# Fitting a minibinder to a Maritimibacter beta barrel

The target is a Maritimibacter protein containing a transferrin-binding protein B C-lobe/N-lobe beta barrel domain, and the sequence here may cover only that domain. The binding site spreads across several beta strands and the neighboring loops and helices, mixing aromatic, polar and charged side chains.

Target sequence: MNTKPMLRAGLTLCAAFVLSGCLKGTGLQGSLAEVVYDSITEVGEFENETTTMPTSGTASYTGSALIQMADSATDANQRVMAGEATLDARFSAAGGAVSGSLQNFVGAKDVDMQAFNAAIYTGTVADIETQLADFSPVDGTIDVTADTSTGERFTVGFSGTLTQDGDTIEVGGTGAGQFVGADADGVKVYGGTTLNGFGTQSTLSENGSAQEGQIYINATK

The binder is a 66-residue miniprotein in which a run of strands leads through a loop into a helix.

Starting binder sequence: MEKVKSTDNVTIKVRGKDVPVKLELSEDGKILTITIVDKGASMALPLVFANPEVIKFILDMMLDQV

Predicted complex (target, then binder):
């Protein structure tokens, strides 16, 4: 039985990343590539800790957002948009809230997803910079809102319109959020369309046509 | 016959616990199925969506079901 190179690359990518240690620096400000690299790494570190939740107070989180989408969820080349996330949480024993925005996006069409994912999850900041080098500014923001429960999980709502080079991208629907680490040091959010929704019902459209895709946010306080 | 082109078994750390996971790629090479071995729970996603952050998120959700 012959194994396709694509399968081995995909399986190796997933296995290698989850087994790799975190060796990144802790840059506080930098390029978007540094923000993406650092936020994913730091949230990954907090995921390995026991999560505990504050019962009062507030926290502010900053990090990154990645959106990918195409006409079909299995297209090898997709539109990718990368941006920054700011989220604010209020904690309460009776339940809290999360609000924030995704902004300062850059994006490109027809991105080779195998190469992009390799850079994001197994590469260096320089590899990510190379992937983002030809991305162009995307206008607009996406609002993120949620009522949290007493636990670390919550349902988010997305709402926003992005524009790039005459294309209009509408983002909506729901996603799943999760605080991670001690004292809720990090937060991650996932939203997916039908094929990969996993209990979420995100909506993505391009110029009024439905798209298949996903949204993910990684942020830390 | 078999709809699975390739299979790999890995251990993924979720919330500090080692989770044994089976990864299966479909015949057309486009769909990855993730199974938690000791629970038999499975979910599928497009291979191009399969990244470590999404996989950990899915596994955490699957482990939390009662």
């Amino acid at each position: 039985m012959n194994t396709k190179p694509m399968l081995r690359a995909g399986l190796t990518l997933c296995a290698a990343f989850v087994l790799s240690g975190c060796l990144k620096g802790t840059g506080l400000q930098g390029s978007l590539a540094e923000v993406v690299y650092d936020s994913i790494t730091e949230v990954g570190e907090f995921e390995n800790e026991t999560t505990t939740m504050p019962t009062s107070g507030t926290a502010s989180y900053t990090g990154s957002a990645l959106i990918q989408m195409a006409d079909s969820a299995t297209d090898a080349n997709q539109r990718v948009m990368a941006g920054e996330a700011t989220l604010d949480a209020r904690f309460s024993a009776a339940g809290g809230a999360v609000s924030g925005s995704l902004q300062n996006f850059v994006g490109a069409k027809d991105v080779d997803m195998q190469a992009f994912n390799a850079a994001i999850y197994t590469g260096t900041v320089a590899d990510i910079e190379t992937q983002l080098a030809d991305f162009s500014p995307v206008d607009g923001t996406i609002d993120v809102t949620a009522d949290t429960s007493t636990g670390e999980r919550f349902t988010v709502g997305f709402s926003g319109t992005l524009t790039q080079d005459g294309d209009t991208i509408e983002v909506g629907g729901t996603g799943a959020g999760q605080f991670v680490g001690a004292d809720a040091d990090g937060v991650k959010v996932y939203g997916g369309t039908t094929l990969n929704g996993f209990g979420t019902q995100s909506t993505l459209s391009e110029n009024g046509s439905a798209q298949e895709g996903q949204i993910y946010i990684n942020a830390t306080k | 016959m078999e709809k699975v082109k390739s299979t790999d078994n890995v251990t993924i750390k979720v919330r500090g616990k080692d989770v044994p996971v089976k990864l299966e790629l479909s015949e057309d090479g486009k769909i990855l199925t993730i199974t938690i071995v000791d629970k038999g729970a499975s979910m599928a996603l497009p291979l191009v969506f399969a990244n470590p952050e999404v996989i950990k998120f899915i596994l955490d959700m699957m482990l939390d079901q009662v």

All structures and binding effects here are computed rather than measured, so they may be mistaken. Each step changes the current lead, meaning the best design so far, and is judged against it.

## 1. Val48Ser and Phe49Gly

With Val48Ser and Phe49Gly, the binder is predicted to hold the target far less firmly. Both positions lie in the loop before the binder's helix. Originally, Val48 touches the target's Met113, and its backbone hydrogen bonds to Gln68 and Asn117. The binder's Phe49 rests against the target's Gln68, Ala73, Gly213 and Gln214.

The changed binder has no reliable placement on the target. Removing nonpolar bulk and loosening the loop could both contribute. The starting design remains the lead.

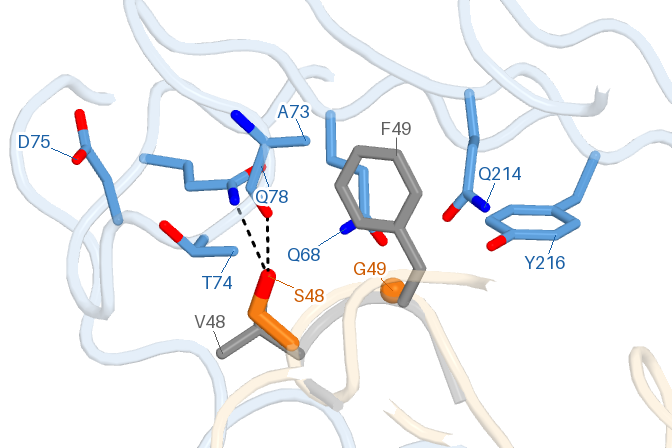
Val48Ser and Phe49Gly, with old side chains in gray, new ones in orange, and target residues including Gln68, Ala73 and Gln214 in blue. Dashes in these pictures mark polar contacts in a single prediction; only those that persist from model to model count as bonds in the text.

## 2. Lys5Tyr and Asn51Tyr

Carrying Lys5Tyr and Asn51Tyr, the binder underperforms the current lead in predicted binding. Both are loop positions. Lys5 only grazes the target's Met1, and its replacement finds no lasting partner. Asn51 lies against the target's Tyr121, while a tyrosine there reaches Asn117 as well.

The binder's Phe57 also picks up the target's Val189, so the contacts offer no clear reason for the decline. Neither change is kept.

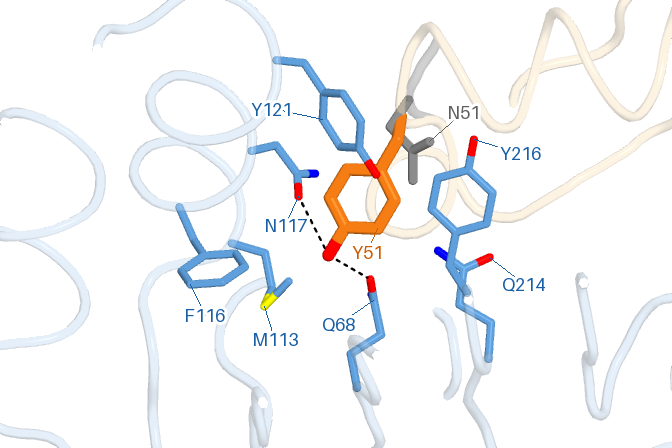
Asn51Tyr, with target residues including Asn117, Tyr121 and Tyr216.

## 3. Asp64Asn

For Asp64Asn, predicted affinity improves on the current lead. Asp64, in the binder's tail just past the helix, forms a salt bridge with the target's Arg153. Asparagine is similar in size but neutral, and it only brushes that arginine. Elsewhere, the binder's Arg15 gains a hydrogen bond to the target's Thr51.

The binder's Asp60 already pairs with Arg153, so another acid may be dispensable, although that does not fully explain a gain. Asp64Asn is carried forward.

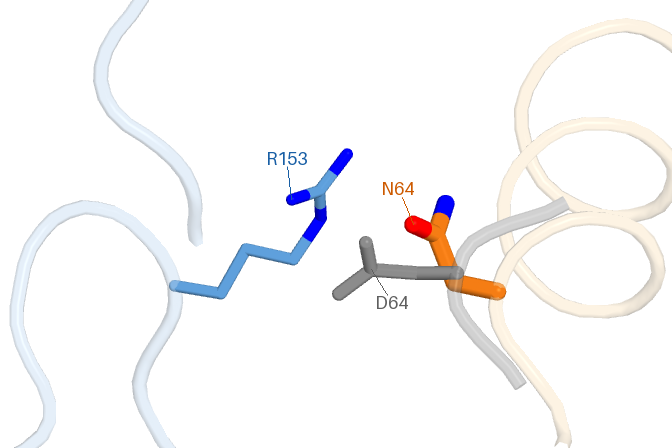
Asp64Asn beside the target's Arg153.

## 4. Val10Phe, Arg15Phe, Leu25Met and Asp60Glu

With Val10Phe, Arg15Phe, Leu25Met and Asp60Glu, the modelled grip on the target is much weaker. On the binder's strands, Phe10 skims the target's Leu11 and Met25 meets Leu7, where the lead's residues have no stable contact.

The polar contacts change more. The binder's loop residue Arg15 pairs with the target's Glu152 and hydrogen bonds to Thr51 and Gln178, whereas phenylalanine lies against Asn48 and Glu49. On the binder's helix, Glu60 trades the target's Arg153 and Gln178 for a salt bridge with Lys188. The binder's Lys13 and Gly16 also let go of the target's Asn48. Disruption of this network is a plausible cause, and all four changes are dropped.

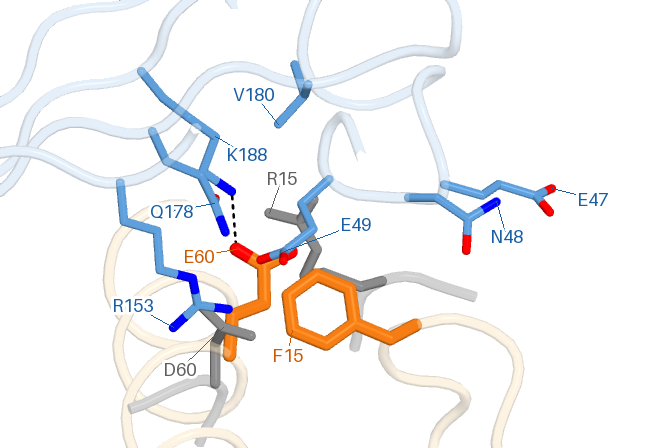
Arg15Phe and Asp60Glu, with target residues including Asn48, Glu49, Arg153 and Lys188.

## 5. Met43Gln, Val48Pro, Phe49Trp and Met61Gln

The version with Met43Gln, Val48Pro, Phe49Trp and Met61Gln outperforms the current lead in computed binding. In the binder's loop, Pro48 keeps the backbone hydrogen bond to the target's Gln68 and the contact with Met113, and adds Thr74. The binder's larger Trp49 reaches the target's Leu195 and Glu212, though its backbone no longer bonds to Gln214.

Gln43, on a binder strand, stays against the target's Phe198 but loses Leu195. Gln61, on the binder's helix, now scarcely reaches Phe198. Proline may stiffen the loop in a useful shape, but this step cannot assign credit. All four changes enter the lead.

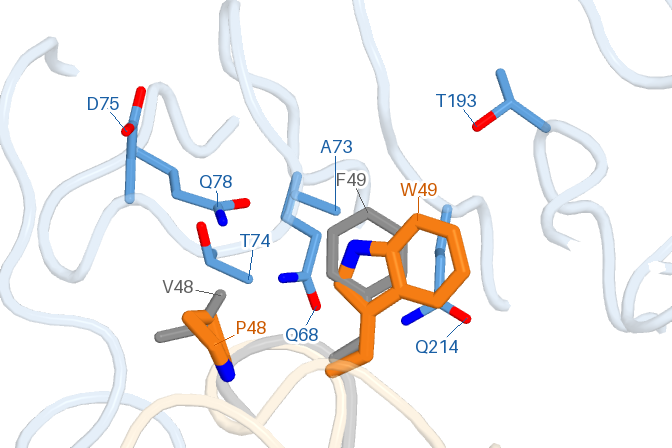
Phe49Trp and Val48Pro, with target residues including Gln68, Ala73, Thr74 and Gln214.

## 6. Val10Trp

Val10Trp leaves predicted affinity about level with the current lead. Valine, on the binder's first strand, touches the target's Ala15 in this lead, and tryptophan extends to Leu11 too. The backbone of the binder's Pro48 also gains a hydrogen bond to the target's Asn117.

The extra nonpolar contact falls near the target's N-terminus, outside the main site, and seems to matter little. Valine stays.

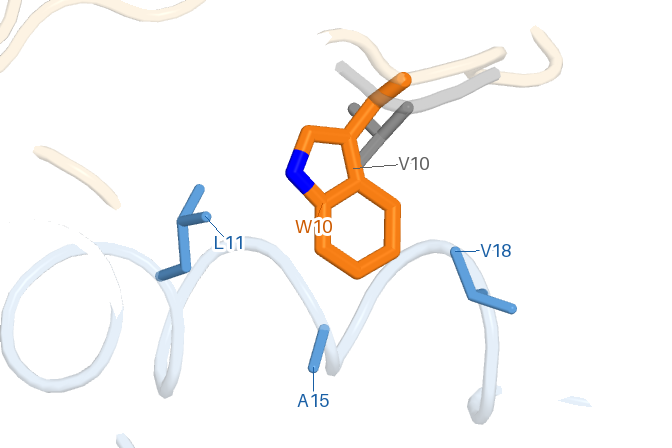
Val10Trp with the target's Leu11, Ala15 and Val18.

## 7. Ile12Met and Pro46Leu

With Ile12Met and Pro46Leu, the binder is expected to hold the target much less firmly. Position 12, on its first strand, has no persistent target contact in either form. Pro46, on its fourth strand, nestles against the target's Ala73, Thr74 and Leu195. Leucine keeps Leu195 and reaches Asn196 but leaves Ala73 and Thr74.

The neighboring binder loop suffers too: Pro48 loses its bond to the target's Gln68, and Trp49 parts from the target's Leu195. This suggests that Pro46 helps position the loop, although Met12 could also disturb the binder's own fold. The lead is unchanged.

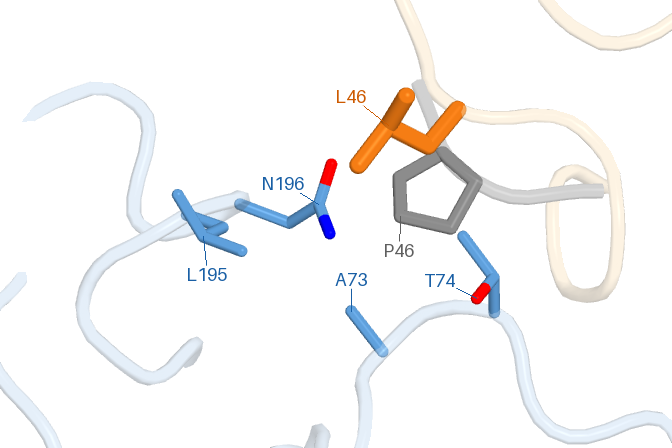
Pro46Leu with the target's Ala73, Thr74, Leu195 and Asn196.

## 8. Trp49Phe

The binder carrying Trp49Phe roughly matches the current lead in predicted binding. The restored phenylalanine keeps the target's Ala73, Glu212, Gly213 and Gln214. It gives up Leu195 but recovers contact with Gln68 and the backbone hydrogen bond to Gln214.

Either aromatic ring appears to suit this patch, which suggests that the gain in step 5 does not depend on tryptophan. The lead retains Trp49.

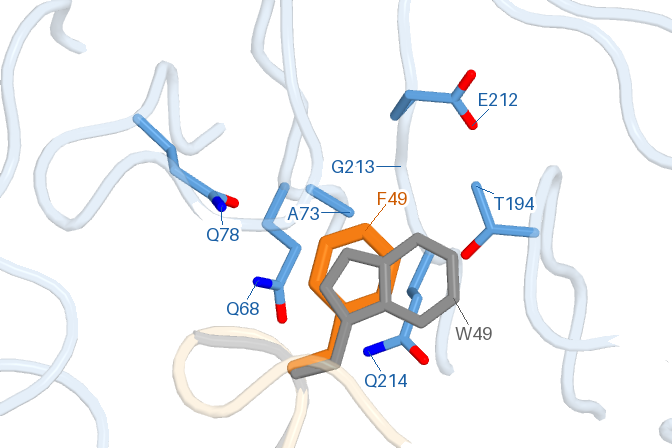
Trp49Phe, with target residues including Gln68, Ala73, Glu212 and Gln214.

## 9. Thr11Val, Arg15Phe, Pro52Tyr and Asn64Trp

For Thr11Val, Arg15Phe, Pro52Tyr and Asn64Trp together, computed affinity declines from the current lead. The binder shifts on the target. Its Phe15 spreads over the target's Glu47, Asn48, Glu49, Gln178 and Val180 but cannot replace the salt bridge to Glu152. As in step 4, the binder's Lys13 and Gly16 lose the target's Asn48.

Pro52, at the start of the binder's helix, sits against the target's Phe17 and Tyr121, while tyrosine only grazes Tyr121 and Thr122. The binder's Trp64 leans on the target's Arg153, and its strand position 11 makes little contact either way. Arg15Phe is a recurring suspect, but it has not been tested alone. The set is discarded.

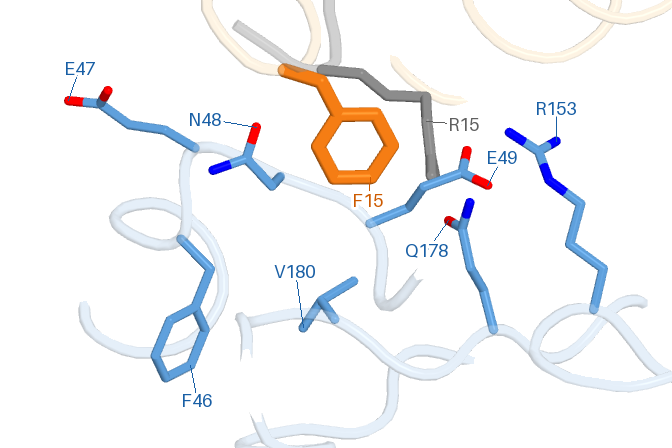
Arg15Phe, with target residues including Glu47, Asn48, Glu49, Gln178 and Val180.

## 10. Phe57Tyr and Ile58Val

With Phe57Tyr and Ile58Val, the binder is predicted to hold the target more firmly. These neighbors on its helix face an aromatic patch. Tyr57 keeps a ring against the target's Tyr190 and Phe198 while leaving Ala176, and the smaller valine at 58 still touches Phe198.

Elsewhere, the binder's Leu45 now meets the target's Phe198, and the backbone of its Pro48 bonds to the target's Asn117. The pair may let the binder seat more snugly, though their separate roles are unknown. Both join the lead.

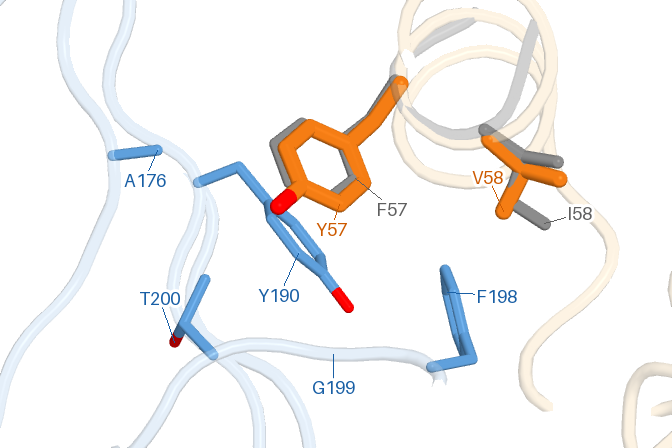
Phe57Tyr and Ile58Val, with target residues including Ala176, Tyr190 and Phe198.

## 11. Arg15Lys, Gly16Glu, Glu53Gln and Val58Ala

Carrying Arg15Lys, Gly16Glu, Glu53Gln and Val58Ala, the binder falls short of the current lead in modelled binding. Its Lys15 preserves the salt bridge to the target's Glu152. Next door in the loop, Glu16 bonds to the target's Thr50, replacing glycine's backbone bond to Asn48.

On the binder's helix, Gln53 stays with the target's Tyr121, Tyr216 and Asn218 but lacks the charge to pair with Lys188. The binder's Ala58 still touches the target's Phe198. The whole binder shifts, however, and its Pro46 and Trp49 lose the target's Leu195. Both the missing charge and the looser packing could matter. None of these changes is kept.

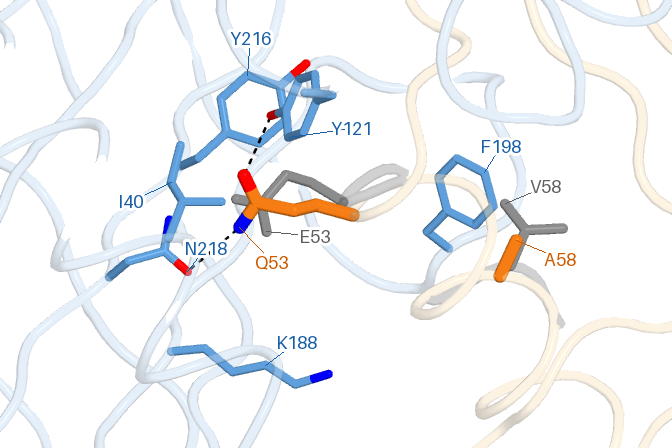
Glu53Gln and Val58Ala, with target residues including Tyr121, Lys188, Phe198 and Asn218.

## 12. Arg15His, Leu45Glu, Pro48Gly and Pro52Phe

Arg15His, Leu45Glu, Pro48Gly and Pro52Phe bring a steep drop in predicted affinity. No dependable bound arrangement emerges, so only the old contacts offer clues.

In the lead, binder residues Arg15, Leu45, Pro48 and Pro52 meet the target's Glu152, Phe198, Met113 and Tyr121, respectively. Mostly neutral histidine is a poor salt bridge partner, and glutamate brings charge to a nonpolar contact. Replacing both prolines may also loosen the loop and the start of the helix. Any of these could contribute, and the lead stands.

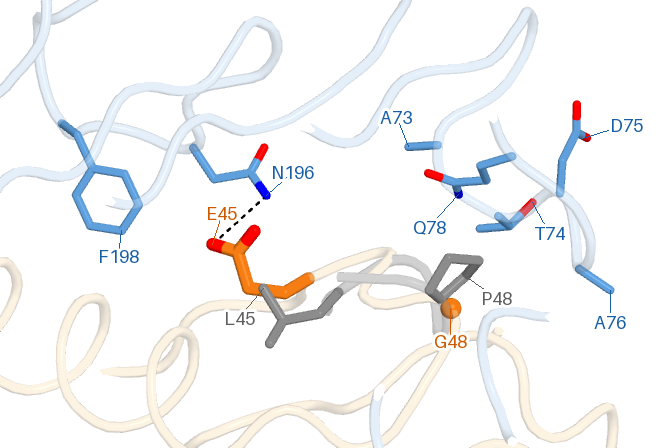
Pro48Gly and Leu45Glu, with target residues including Ala73, Thr74 and Phe198.

## 13. Asp60Tyr

With Asp60Tyr, the binder's predicted hold on the target weakens. Aspartate, on the binder's helix, forms a salt bridge with the target's Arg153. Tyrosine lies against the same arginine and hydrogen bonds to it, but carries no charge.

Because this change comes alone, it suggests that a negative charge here is worth more than a ring and a neutral hydrogen bond. Asp60 stays.

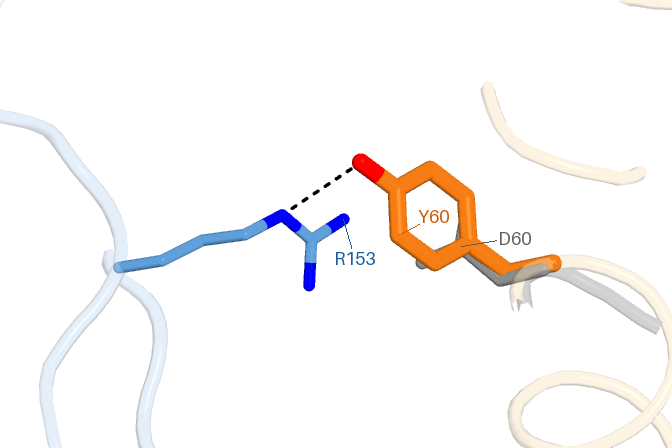
Asp60Tyr beside the target's Arg153.

## 14. Arg15Ala, Pro48Leu, Trp49Asn and Val54Ile

The design with Arg15Ala, Pro48Leu, Trp49Asn and Val54Ile trails the current lead by a wide margin in computed binding. Its position on the target is too uncertain to assign new contacts.

In the lead, the binder's Trp49 spans a broad target patch including Ala73, Leu195, Phe198 and Gln214, which a small, polar asparagine is unlikely to cover. Leu48 removes proline's constraint on the binder's loop, and its Ala15 cannot pair with the target's Glu152. Ile54 adds bulk where the binder's helix meets the target's Phe198 and Tyr216. The result echoes step 1, which also alters positions 48 and 49, but does not isolate them. All four changes are dropped.

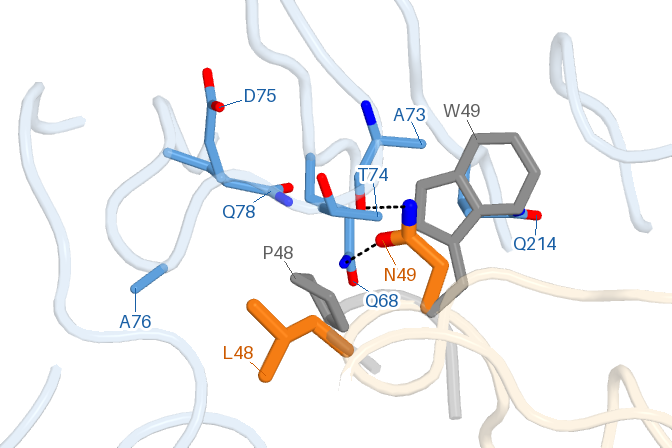
Trp49Asn and Pro48Leu, with target residues including Gln68, Ala73, Thr74 and Gln214.

## 15. Asp60Glu

For Asp60Glu, expected affinity shows no real departure from the current lead. Glutamate is one carbon longer but keeps the salt bridge to the target's Arg153, supporting the idea that charge matters more here than exact length.

This hints that the loss in step 4 involves the accompanying changes, although the lead at that point is different. Aspartate is retained.

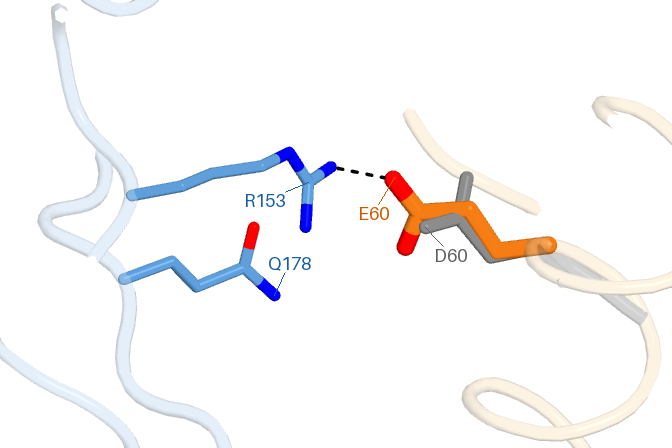
Asp60Glu with the target's Arg153 and Gln178, the old binder overlaid on the new pose.

## The final design

The best design is the one from step 10, with predicted binding far better than the start and a well-defined modelled interface. It carries Met43Gln, Val48Pro, Phe49Trp, Phe57Tyr, Ile58Val, Met61Gln and Asp64Asn.

Final binder sequence: MEKVKSTDNVTIKVRGKDVPVKLELSEDGKILTITIVDKGASQALPLPWANPEVIKYVLDQMLNQV

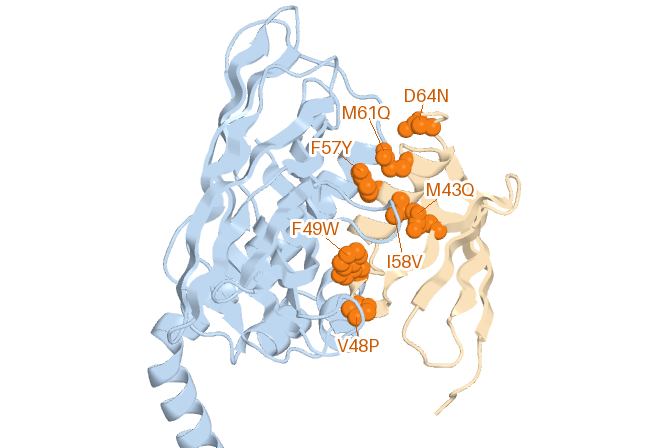
The whole final complex, with the target in pale blue, the binder in pale orange, and side chains that differ from the start as orange spheres.

## What this target wants

The predictions favor a constrained binder loop that presents an aromatic ring. Prolines at 46 and 48 sit against the target's Thr74, and either tryptophan or phenylalanine at 49 covers the target patch around Ala73 and Gln214. Around the target's Tyr190 and Phe198, the favored binder places tyrosine at 57, leucine at 45 and valines at 54 and 58, while its Pro52 meets the target's Tyr121.

Charge preferences depend on position. The predictions favor aspartate or glutamate at binder position 60, opposite the target's Arg153, but neutral asparagine over aspartate at 64. With less certainty, since the evidence comes from combined changes, they also favor a positive side chain at 15 for the target's Glu152 and a negative one at 53 for its Lys188.

They argue against tyrosine at 60, and against combinations that remove the ring at 49, replace the interface prolines or put aromatic residues at 15, 51 or 52. A larger side chain often touches more of this target without improving predicted binding.